The target is 2,3-bisphosphoglycerate-dependent phosphoglycerate mutase.

Target sequence: MKTLLIVRHAKSSWEYPVDDKDRTLKLRGIKDAHLVANHIADKINTPDVIYSSIANRALHTCAIFTRCLNYPFEKVVIKESMYDFGGSGLVETIKSCDDAVDTLMVFGHNHAITAVVNTYGSKLFDNVPTSGAVVIQFETDSWKTINDGSTILKVFPKDLK

Starting minibinder sequence: SRARRRRRQREVIEELGKILEIADERLQDLEDDGDDSEEAKIWKKILKIVRKIARFLIRILQNNPDVSEKSLRKIEKIVRIFQKIVNR

A model of the two together, with the target as the first chain:
């Protein structure tokens, strides 16, 4: 049994003229991330491993979630391949996870996230929103062979307000 | 070469994905901020069109891994236009 928790970074800011990887979160994004993180913390066990994109907006979202989950932020693994918008990097990253890991949580970007949850999960989403979390379970012993997963949880900020 | 064209196609999908991410965030900002100005209304329409077309192009490229050189050049031009629009 493999469990994938996939999170789109929180709502980011366009206020400052910085490189894309350096863009920060908006205040509302921070509020939404805390709301979703607190809700999901009551529903899941602590992940075995957490991956994050290098982008500041993903790392900040990850930091918020790790505090709510009591996961040491210094153990988060930053993956350059998580800075992916098309989906192929995200899939490659997930499938490369060590098979000793049963529960993997990842922080990344759209459209890659929406594409992956629609391809590998059992429920179709028009869009996974910022701070949106989706949990998919696979009846397999290897991340390389994940397919036909069951979408067991969806936590979107709009649904909690 | 075929390898070069496939690499270009993957790069185009990545850029369209980034355009979608940006358009989606900016649209949510406009809707949440409640700006009813004529500029905001026009901007919303433009971003919705960009999002729709980008989704369509990603679907086409993902379903057709070996599109013609002519088609790929056309799509690359569209990507450049959309990049300018969403990063405005």
């Amino acid at each position: 049994m493999k469990t994938l928790l996939i999170v789109r970074h929180a709502k980011s800011s366009w206020e400052y003229p910085v490189d894309d990887k350096d863009r920060t979160l908006k205040l509302r994004g921070i509020k939404d991330a805390h709301l979703v993180a607190n809700h999901i913390a009551d529903k899941i066990n602590t992940p075995d491993v957490i991956y994050s994109s290098i982008a500041n907006r993903a790392l900040h979202t990850c930091a918020i979630f790790t505090r709510c989950l009591n996961y040491p932020f210094e153990k988060v693994v930053i993956k350059e391949s998580m800075y992916d918008f098309g989906g192929s990097g995200l899939v490659e990253t997930i499938k490369s996870c060590d098979d000793a890991v049963d529960t993997l949580m990842v922080f990344g970007h759209n459209h890659a996230i929406t594409a992956v949850v629609n391809t590998y999960g059992s429920k179709l989403f028009d869009n996974v929103p910022t701070s949106g979390a989706v949990v998919i379970q696979f009846e397999t012993d290897s991340w390389k062979t994940i397919n036909d997963g069951s979408t067991i949880l969806k936590v979107f900020p709009k649904d909690l307000k | 070469s075929r390898a070069r064209r496939r690499r270009r196609q993957r790069e185009v999908i990545e850029e369209l994905g980034k355009i979608l991410e940006i358009a989606d965030e900016r649209l949510q900002d406009l809707e949440d901020d409640g700006d009813d100005s004529e500029e905001a209304k026009i901007w919303k329409k433009i971003l919705k069109i960009v999002r729709k077309i980008a989704r369509f192009l990603i679907r086409i490229l993902q379903n057709n891994p070996d599109v013609s050189e002519k088609s790929l050049r056309k799509i690359e031009k569209i990507v450049r236009i959309f990049q300018k629009i969403v990063n405005r």

All structures and binding outcomes described here are computed predictions, and none has been tested by experiment.

## Design 1: positions 14 and 55

The starting binder receives p.Glu14Arg and p.Arg55Asp. Glu14, on helix 1, hydrogen-bonds to the backbone of target Phe85 and Gly86, close to the like-charged Asp84. Binder Arg55, on helix 2, only grazes target Asp126 and Asn127.

The pair is predicted to bind worse and is dropped. Arg14 lies against target Tyr83 and Phe85 without the backbone bonds, Asp55 finds no lasting partner, and binder Glu21 loses its salt bridge to target Arg8. Either substitution could be responsible.

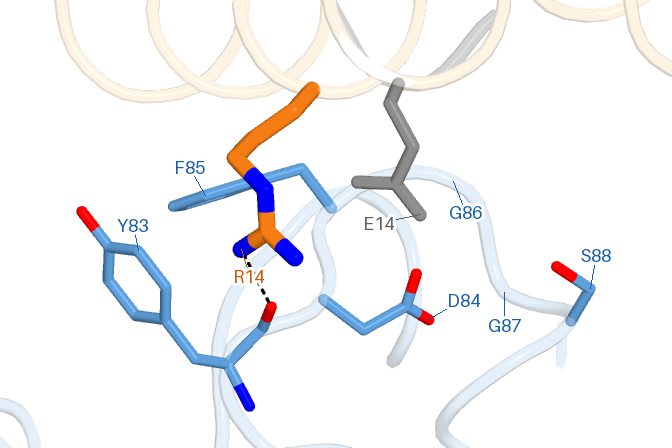
The p.Glu14Arg substitution near target Tyr83, Asp84 and Phe85, with the old side chain gray, the new one orange and target residues blue. Each close-up shows one of several predicted models, with close polar atoms joined by dashes; only those that persist from model to model count as bonds in the text.

## Design 2: position 55

Again from the start, p.Arg55Trp replaces the arginine that skims target Asp126 and Asn127.

This design is predicted to bind better and becomes the current lead. The binder shifts, and Trp55 settles against target His111 and Ala115 while hydrogen-bonding to the Gly86 backbone. The indole probably buries surface that the flexible arginine left exposed.

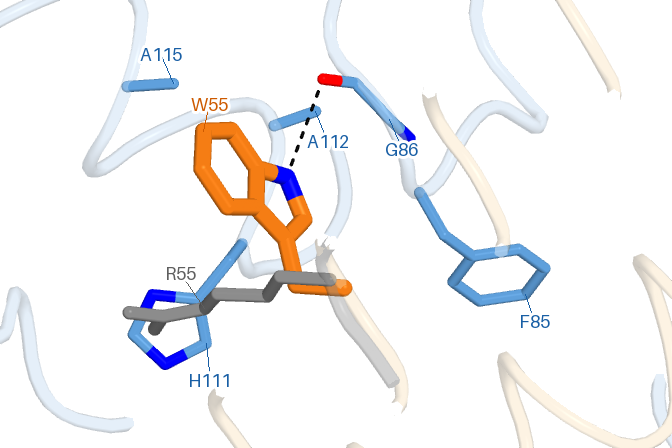
The p.Arg55Trp site with target Gly86, His111 and Ala115, the old binder superposed on the new pose.

## Design 3: position 62

Further along helix 2, p.Gln62Asp changes a glutamine that hydrogen-bonds to target Asp84 and Ser88.

Predicted binding is worse, so Gln62 stays. Asp62 makes only glancing contact with the target's Gly86 to Ser88 stretch, and binder Trp55 loses its backbone bond. Aspartate is shorter, cannot donate a hydrogen bond, and may be repelled by target Asp84.

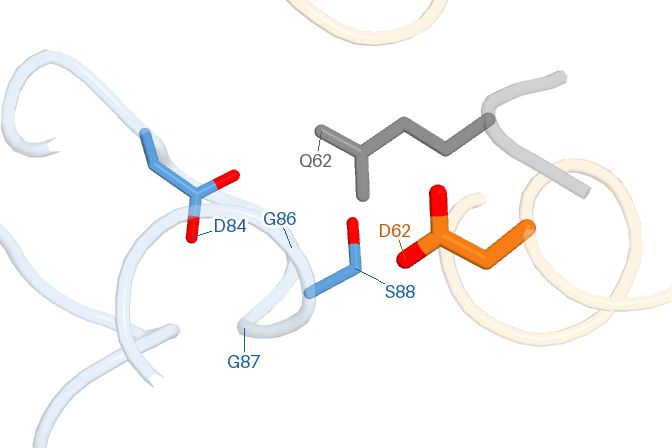
The p.Gln62Asp site beside target Asp84, Gly86, Gly87 and Ser88.

## Design 4: positions 22 and 87

Here p.Ile22Arg comes with p.Asn87Phe. Ile22, on helix 1, rests against target Trp14, while binder Asn87, on helix 3, has no stable contact.

The combination is predicted to bind better, and both substitutions join Trp55 in the current lead. Arg22 and Phe87 each contact target Trp14. An indole is a good partner for both guanidinium and phenyl groups, so either or both may contribute.

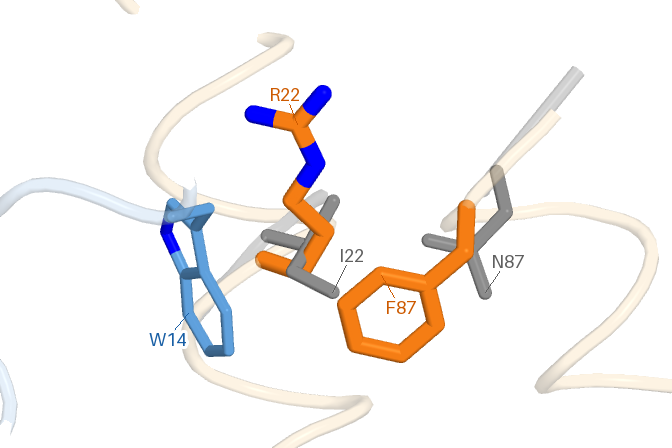
The p.Ile22Arg and p.Asn87Phe substitutions around target Trp14.

## Design 5: position 22

With p.Arg22Phe, an aromatic ring replaces the arginine lying against target Trp14.

The result is predicted to bind far worse, and Arg22 is kept. Phe22 touches target Trp14 and Asp20, but the binder moves and its Lys18 loses contact with both. A rigid ring may fit poorly here, and it offers the acidic Asp20 no countercharge.

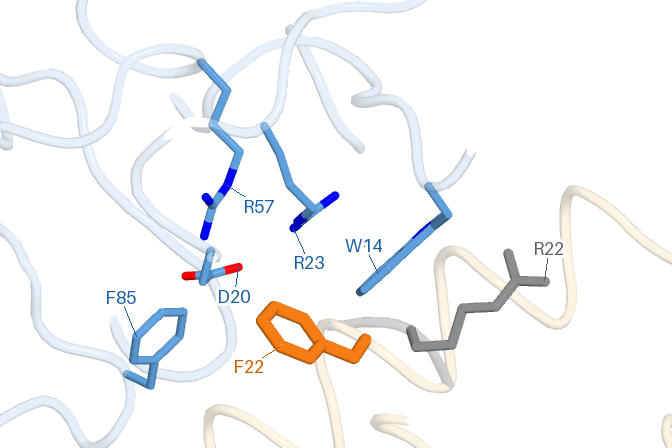
The p.Arg22Phe site with target Trp14, Asp20 and Arg23.

## Design 6: positions 14 and 55

This design combines p.Glu14Gln and p.Trp55Arg. In the current lead, Glu14 sits near the like-charged target Asp20, and binder Trp55 covers target Gly86, His111 and Ala115.

It is predicted to bind far worse and is discarded. Gln14 hydrogen-bonds to target Asp84 and the Phe85 backbone, while binder Arg55 forms a salt bridge with target Asp126 and a hydrogen bond with Asn127. These polar contacts may not repay the lost aromatic packing, though this pair alone cannot establish that.

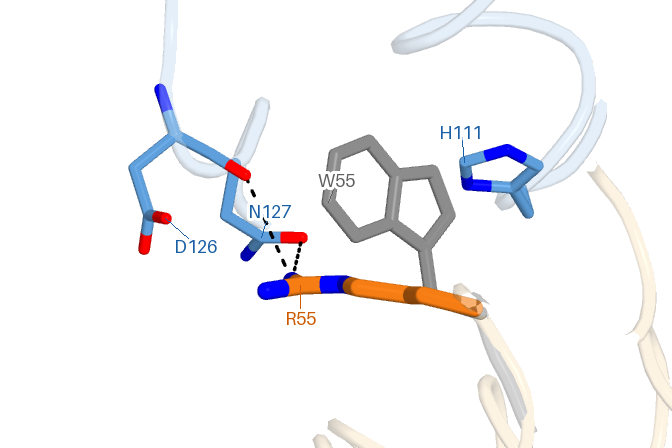
The p.Trp55Arg site with target His111, Asp126 and Asn127, the old binder superposed on the new pose.

## Design 7: position 14

Now p.Glu14Gln is made alone, neutralizing the charge near target Asp20.

Predicted binding is essentially unchanged, and Glu14 remains. Gln14 just brushes target Asp20 and Tyr83. The repulsion seems to cost little, which points to losing Trp55 as the main problem in design 6.

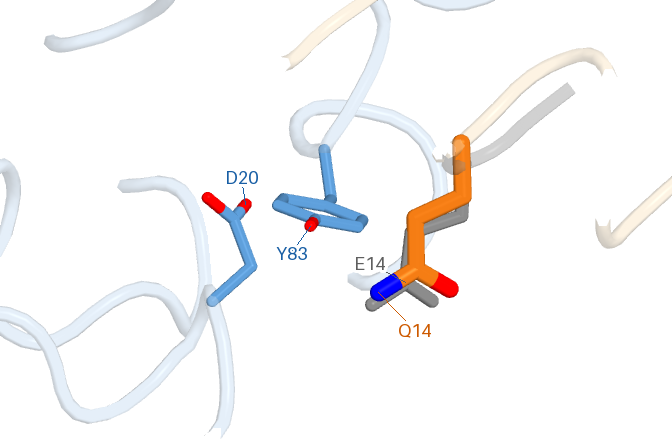
The p.Glu14Gln site near target Asp20 and Tyr83.

## Design 8: positions 55 and 69

Next, p.Trp55Arg is paired with p.Glu69Asp. Trp55 contacts target Gly86, His111 and Ala115, whereas binder Glu69, on helix 3, has no persistent partner.

This pair is predicted to bind worse, and neither substitution is kept. Asp69 stays unengaged. Arg55 touches and hydrogen-bonds to target His111 but gives up Gly86 and Ala115. Although binder Arg51 gains a salt bridge to target Asp126, polar contacts again seem a poor exchange for the indole.

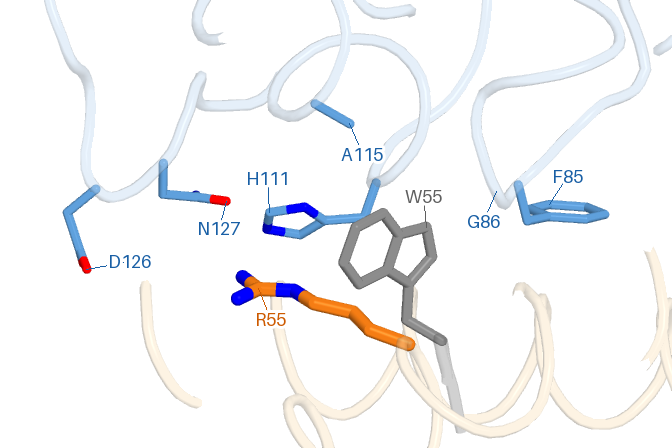
The p.Trp55Arg site among target Gly86, His111 and Ala115.

## Design 9: positions 21 and 28

Helix 1 takes p.Glu21Arg and p.Gln28Asn. Glu21 forms salt bridges with target Arg23 and Arg57 and hydrogen bonds with His9 and Ser12. Binder Gln28 lies against target Pro129 and hydrogen-bonds to Thr130.

The design is predicted to bind far worse and is dropped. The binder cannot be placed reliably, so its new contacts are unknown. Pushing arginine into a basic pocket is a plausible cause, but the shorter side chain at 28 may contribute.

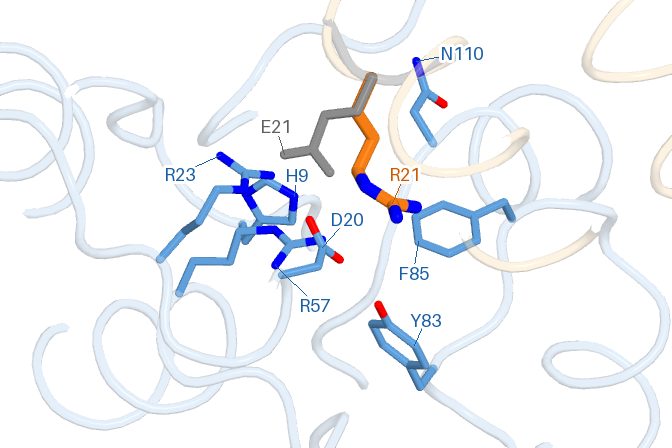
The p.Glu21Arg variant laid onto the earlier pose, near target His9, Arg23 and Arg57.

## Design 10: position 18

The substitution p.Lys18Arg changes a helix 1 lysine that leans on target Trp14 and Asp20.

It is predicted to bind about as well, leaving the current lead in place. Arg18 keeps those contacts and adds a salt bridge to target Asp20, but also approaches target Arg23. Attraction and repulsion may roughly cancel.

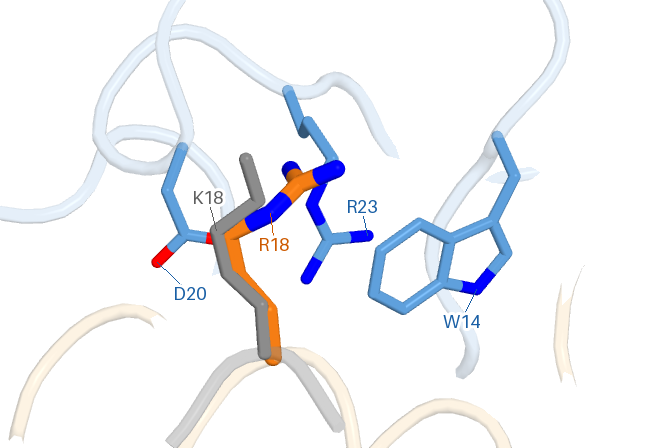
The p.Lys18Arg site with target Trp14, Asp20 and Arg23.

## Design 11: positions 24 and 87

Here p.Asp24Trp accompanies p.Phe87Val. Asp24 pairs with target Arg8 and hydrogen-bonds to Asn127, and binder Phe87 touches target Trp14.

Predicted binding is far worse, so both are rejected. Trp24 spreads over target Asn110, His111, Asp126 and Asn127 without the salt bridge. Binder Val87 makes no lasting contact, and binder Glu21 loses target Ser12 and Trp14. The lost charge pair and the lost aromatic contact could each matter.

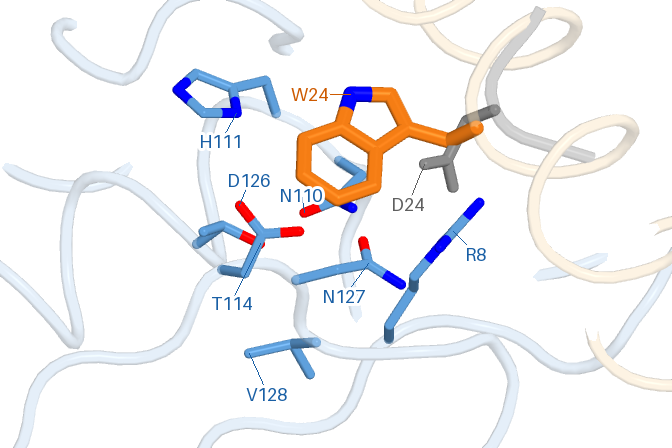
The p.Asp24Trp site with target Arg8, Asn110, His111 and Asn127.

## Design 12: position 25

With p.Glu25Tyr, a phenol replaces the carboxylate that hydrogen-bonds to target Ser12 and Trp14.

Predicted binding hardly moves, and Glu25 is retained. Tyr25 lies along target Lys11, Trp14 and Lys26, so added packing apparently makes up for the missing hydrogen bonds.

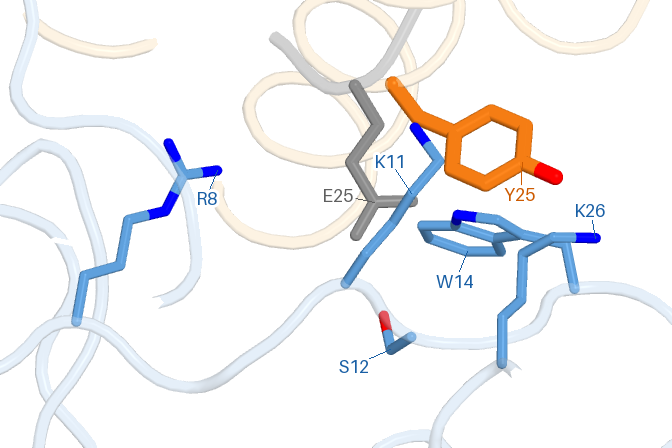
The p.Glu25Tyr site with target Lys11, Ser12, Trp14 and Lys26.

## Design 13: position 20

On helix 1, p.Leu20Thr shortens a side chain that rests on target His111.

This design is predicted to bind much like the current lead, which stands. Thr20 leaves target His111 and scarcely reaches Asn110, suggesting that the leucine's hydrophobic contact is worth little.

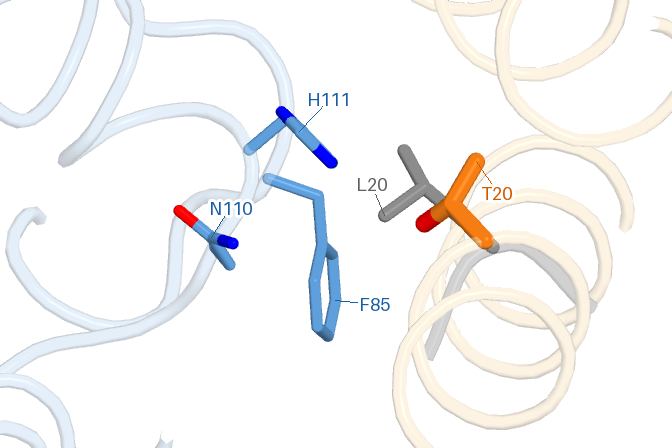
The p.Leu20Thr site near target Phe85, Asn110 and His111.

## Design 14: positions 18 and 28

This design carries p.Lys18Glu and p.Gln28Arg. Lys18 contacts target Trp14 and Asp20, while binder Gln28 touches target Pro129 and hydrogen-bonds to the side chain and backbone of Thr130.

It is predicted to bind worse and is set aside. Binder Glu18 now faces target Asp20, and binder Arg28 approaches target Arg8 without bonding to Thr130. Each substitution brings like charges together, so either could explain the decline.

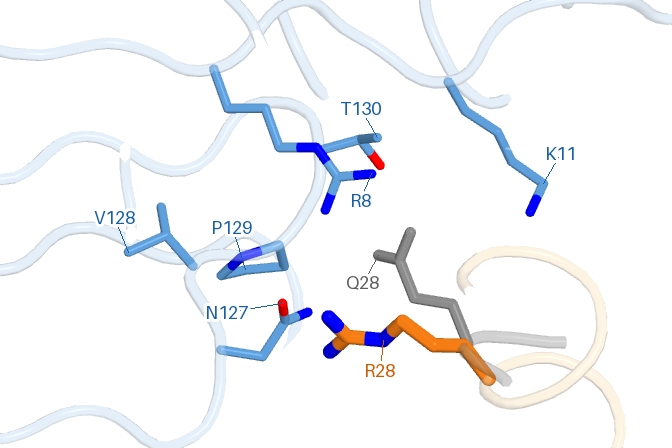
The p.Gln28Arg site with target Arg8, Pro129 and Thr130.

## Design 15: position 17

The substitution p.Gly17Ala adds a methyl group where helix 1 passes lightly over target Phe85.

No real change in binding is predicted, and Gly17 stays. Ala17 does meet the target's ring, but the extra contact is presumably too small to matter.

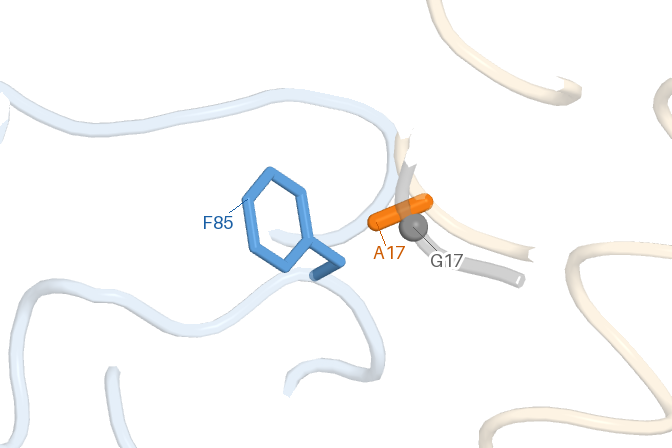
The p.Gly17Ala site beside target Phe85.

## Design 16: positions 20 and 28

Here p.Leu20Asp comes with p.Gln28Glu. Leu20 sits against target His111, and binder Gln28 engages target Pro129 and Thr130.

The pair is predicted to bind better and enters the current lead. In a shifted pose, binder Asp20 touches and hydrogen-bonds to target His111. Binder Glu28 preserves the hydrogen bonds to target Thr130 and adds salt bridges to target Lys11 and Arg28. Glutamate offers glutamine's reach with a charge that likely suits this basic patch, although neither substitution is tested alone.

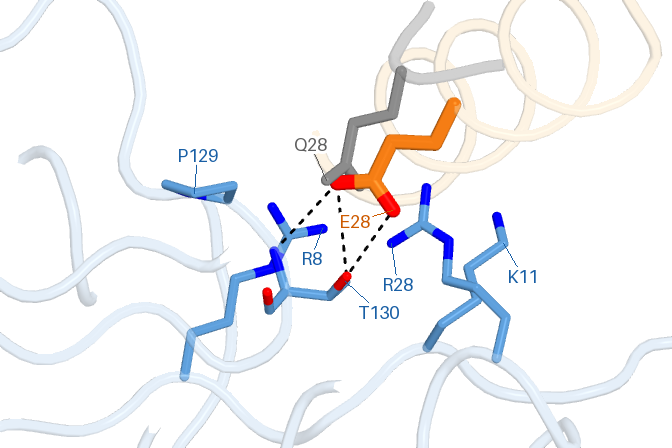
The p.Gln28Glu site with target Lys11, Arg28 and Thr130.

## Design 17: position 18

In this new background, p.Lys18Arg replaces a lysine that now lies against target Phe85.

The design is predicted to bind about equally well, so Lys18 remains. Arg18 keeps the contact with target Phe85 and hydrogen-bonds to Tyr83. Either long basic side chain seems adequate in both poses.

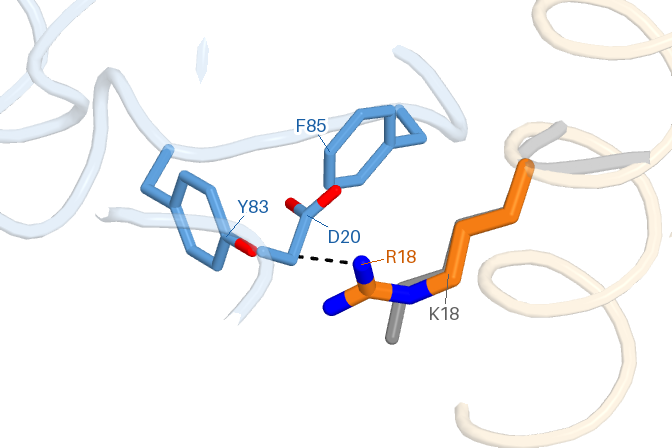
The p.Lys18Arg site with target Asp20, Tyr83 and Phe85.

## Design 18: position 25

The substitution p.Glu25Lys changes a glutamate that now hydrogen-bonds to target Lys11, Ser12 and Trp14 and forms a salt bridge with Arg23.

It is predicted to bind far worse and is not kept. Lys25 touches target Trp14 and bonds to the Ser12 backbone, but sits near target Lys11 and Lys26. Binder Glu28 also loses target Arg28, and binder Phe87 leaves target Trp14. Since neutral tyrosine was tolerated, albeit in the earlier pose, repulsion is a likelier cause than simply losing the acid.

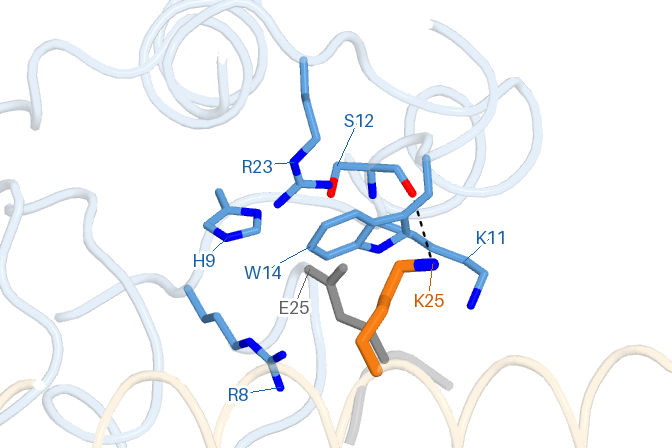
The p.Glu25Lys site with target Lys11, Ser12, Trp14 and Arg23.

## The final design and what the target favors

The best overall is design 16, which is predicted to bind far better than the start, with a confidently modelled interface. It carries p.Leu20Asp, p.Ile22Arg, p.Gln28Glu, p.Arg55Trp and p.Asn87Phe.

Final sequence: SRARRRRRQREVIEELGKIDERADERLEDLEDDGDDSEEAKIWKKILKIVRKIAWFLIRILQNNPDVSEKSLRKIEKIVRIFQKIVFR

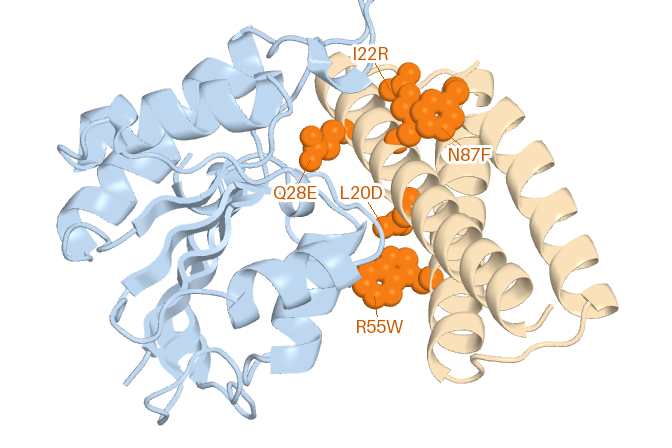
The final complex, with the target pale blue, the binder pale orange and side chains that differ from the start as orange spheres.

The predictions favor an acidic face on helix 1, matched to the target's basic surface. Binder Glu21 pairs with target Arg57, Asp24 with target Arg8, Glu25 with target Arg23, and Glu28 with target Lys11 and Arg28. Binder Asp29, Glu31 and Asp32 extend this network, though they are never varied. Position 25 also tolerates tyrosine, and position 20 need not be hydrophobic, since aspartate there can hydrogen-bond to target His111.

Around these charges, the predictions favor packing against the target's rings. Tryptophan at binder position 55, against target His111, is the only substitution that improves predicted binding on its own. Binder Arg22 and Phe87 are favored as a pair around target Trp14. Position 62 prefers glutamine to aspartate, position 18 accepts lysine or arginine, and glutamine at 14 or alanine at 17 makes little difference.

The changes to avoid are lysine at 25, phenylalanine at 22 and giving up Trp55. Paired substitutions also argue, less directly, against positive charge at 21 or 28, an acid at 18, and trading Asp24 for bulk. An added salt bridge or hydrogen bond does not by itself improve predicted binding, so each should be weighed against the neighboring charges and the contacts it displaces.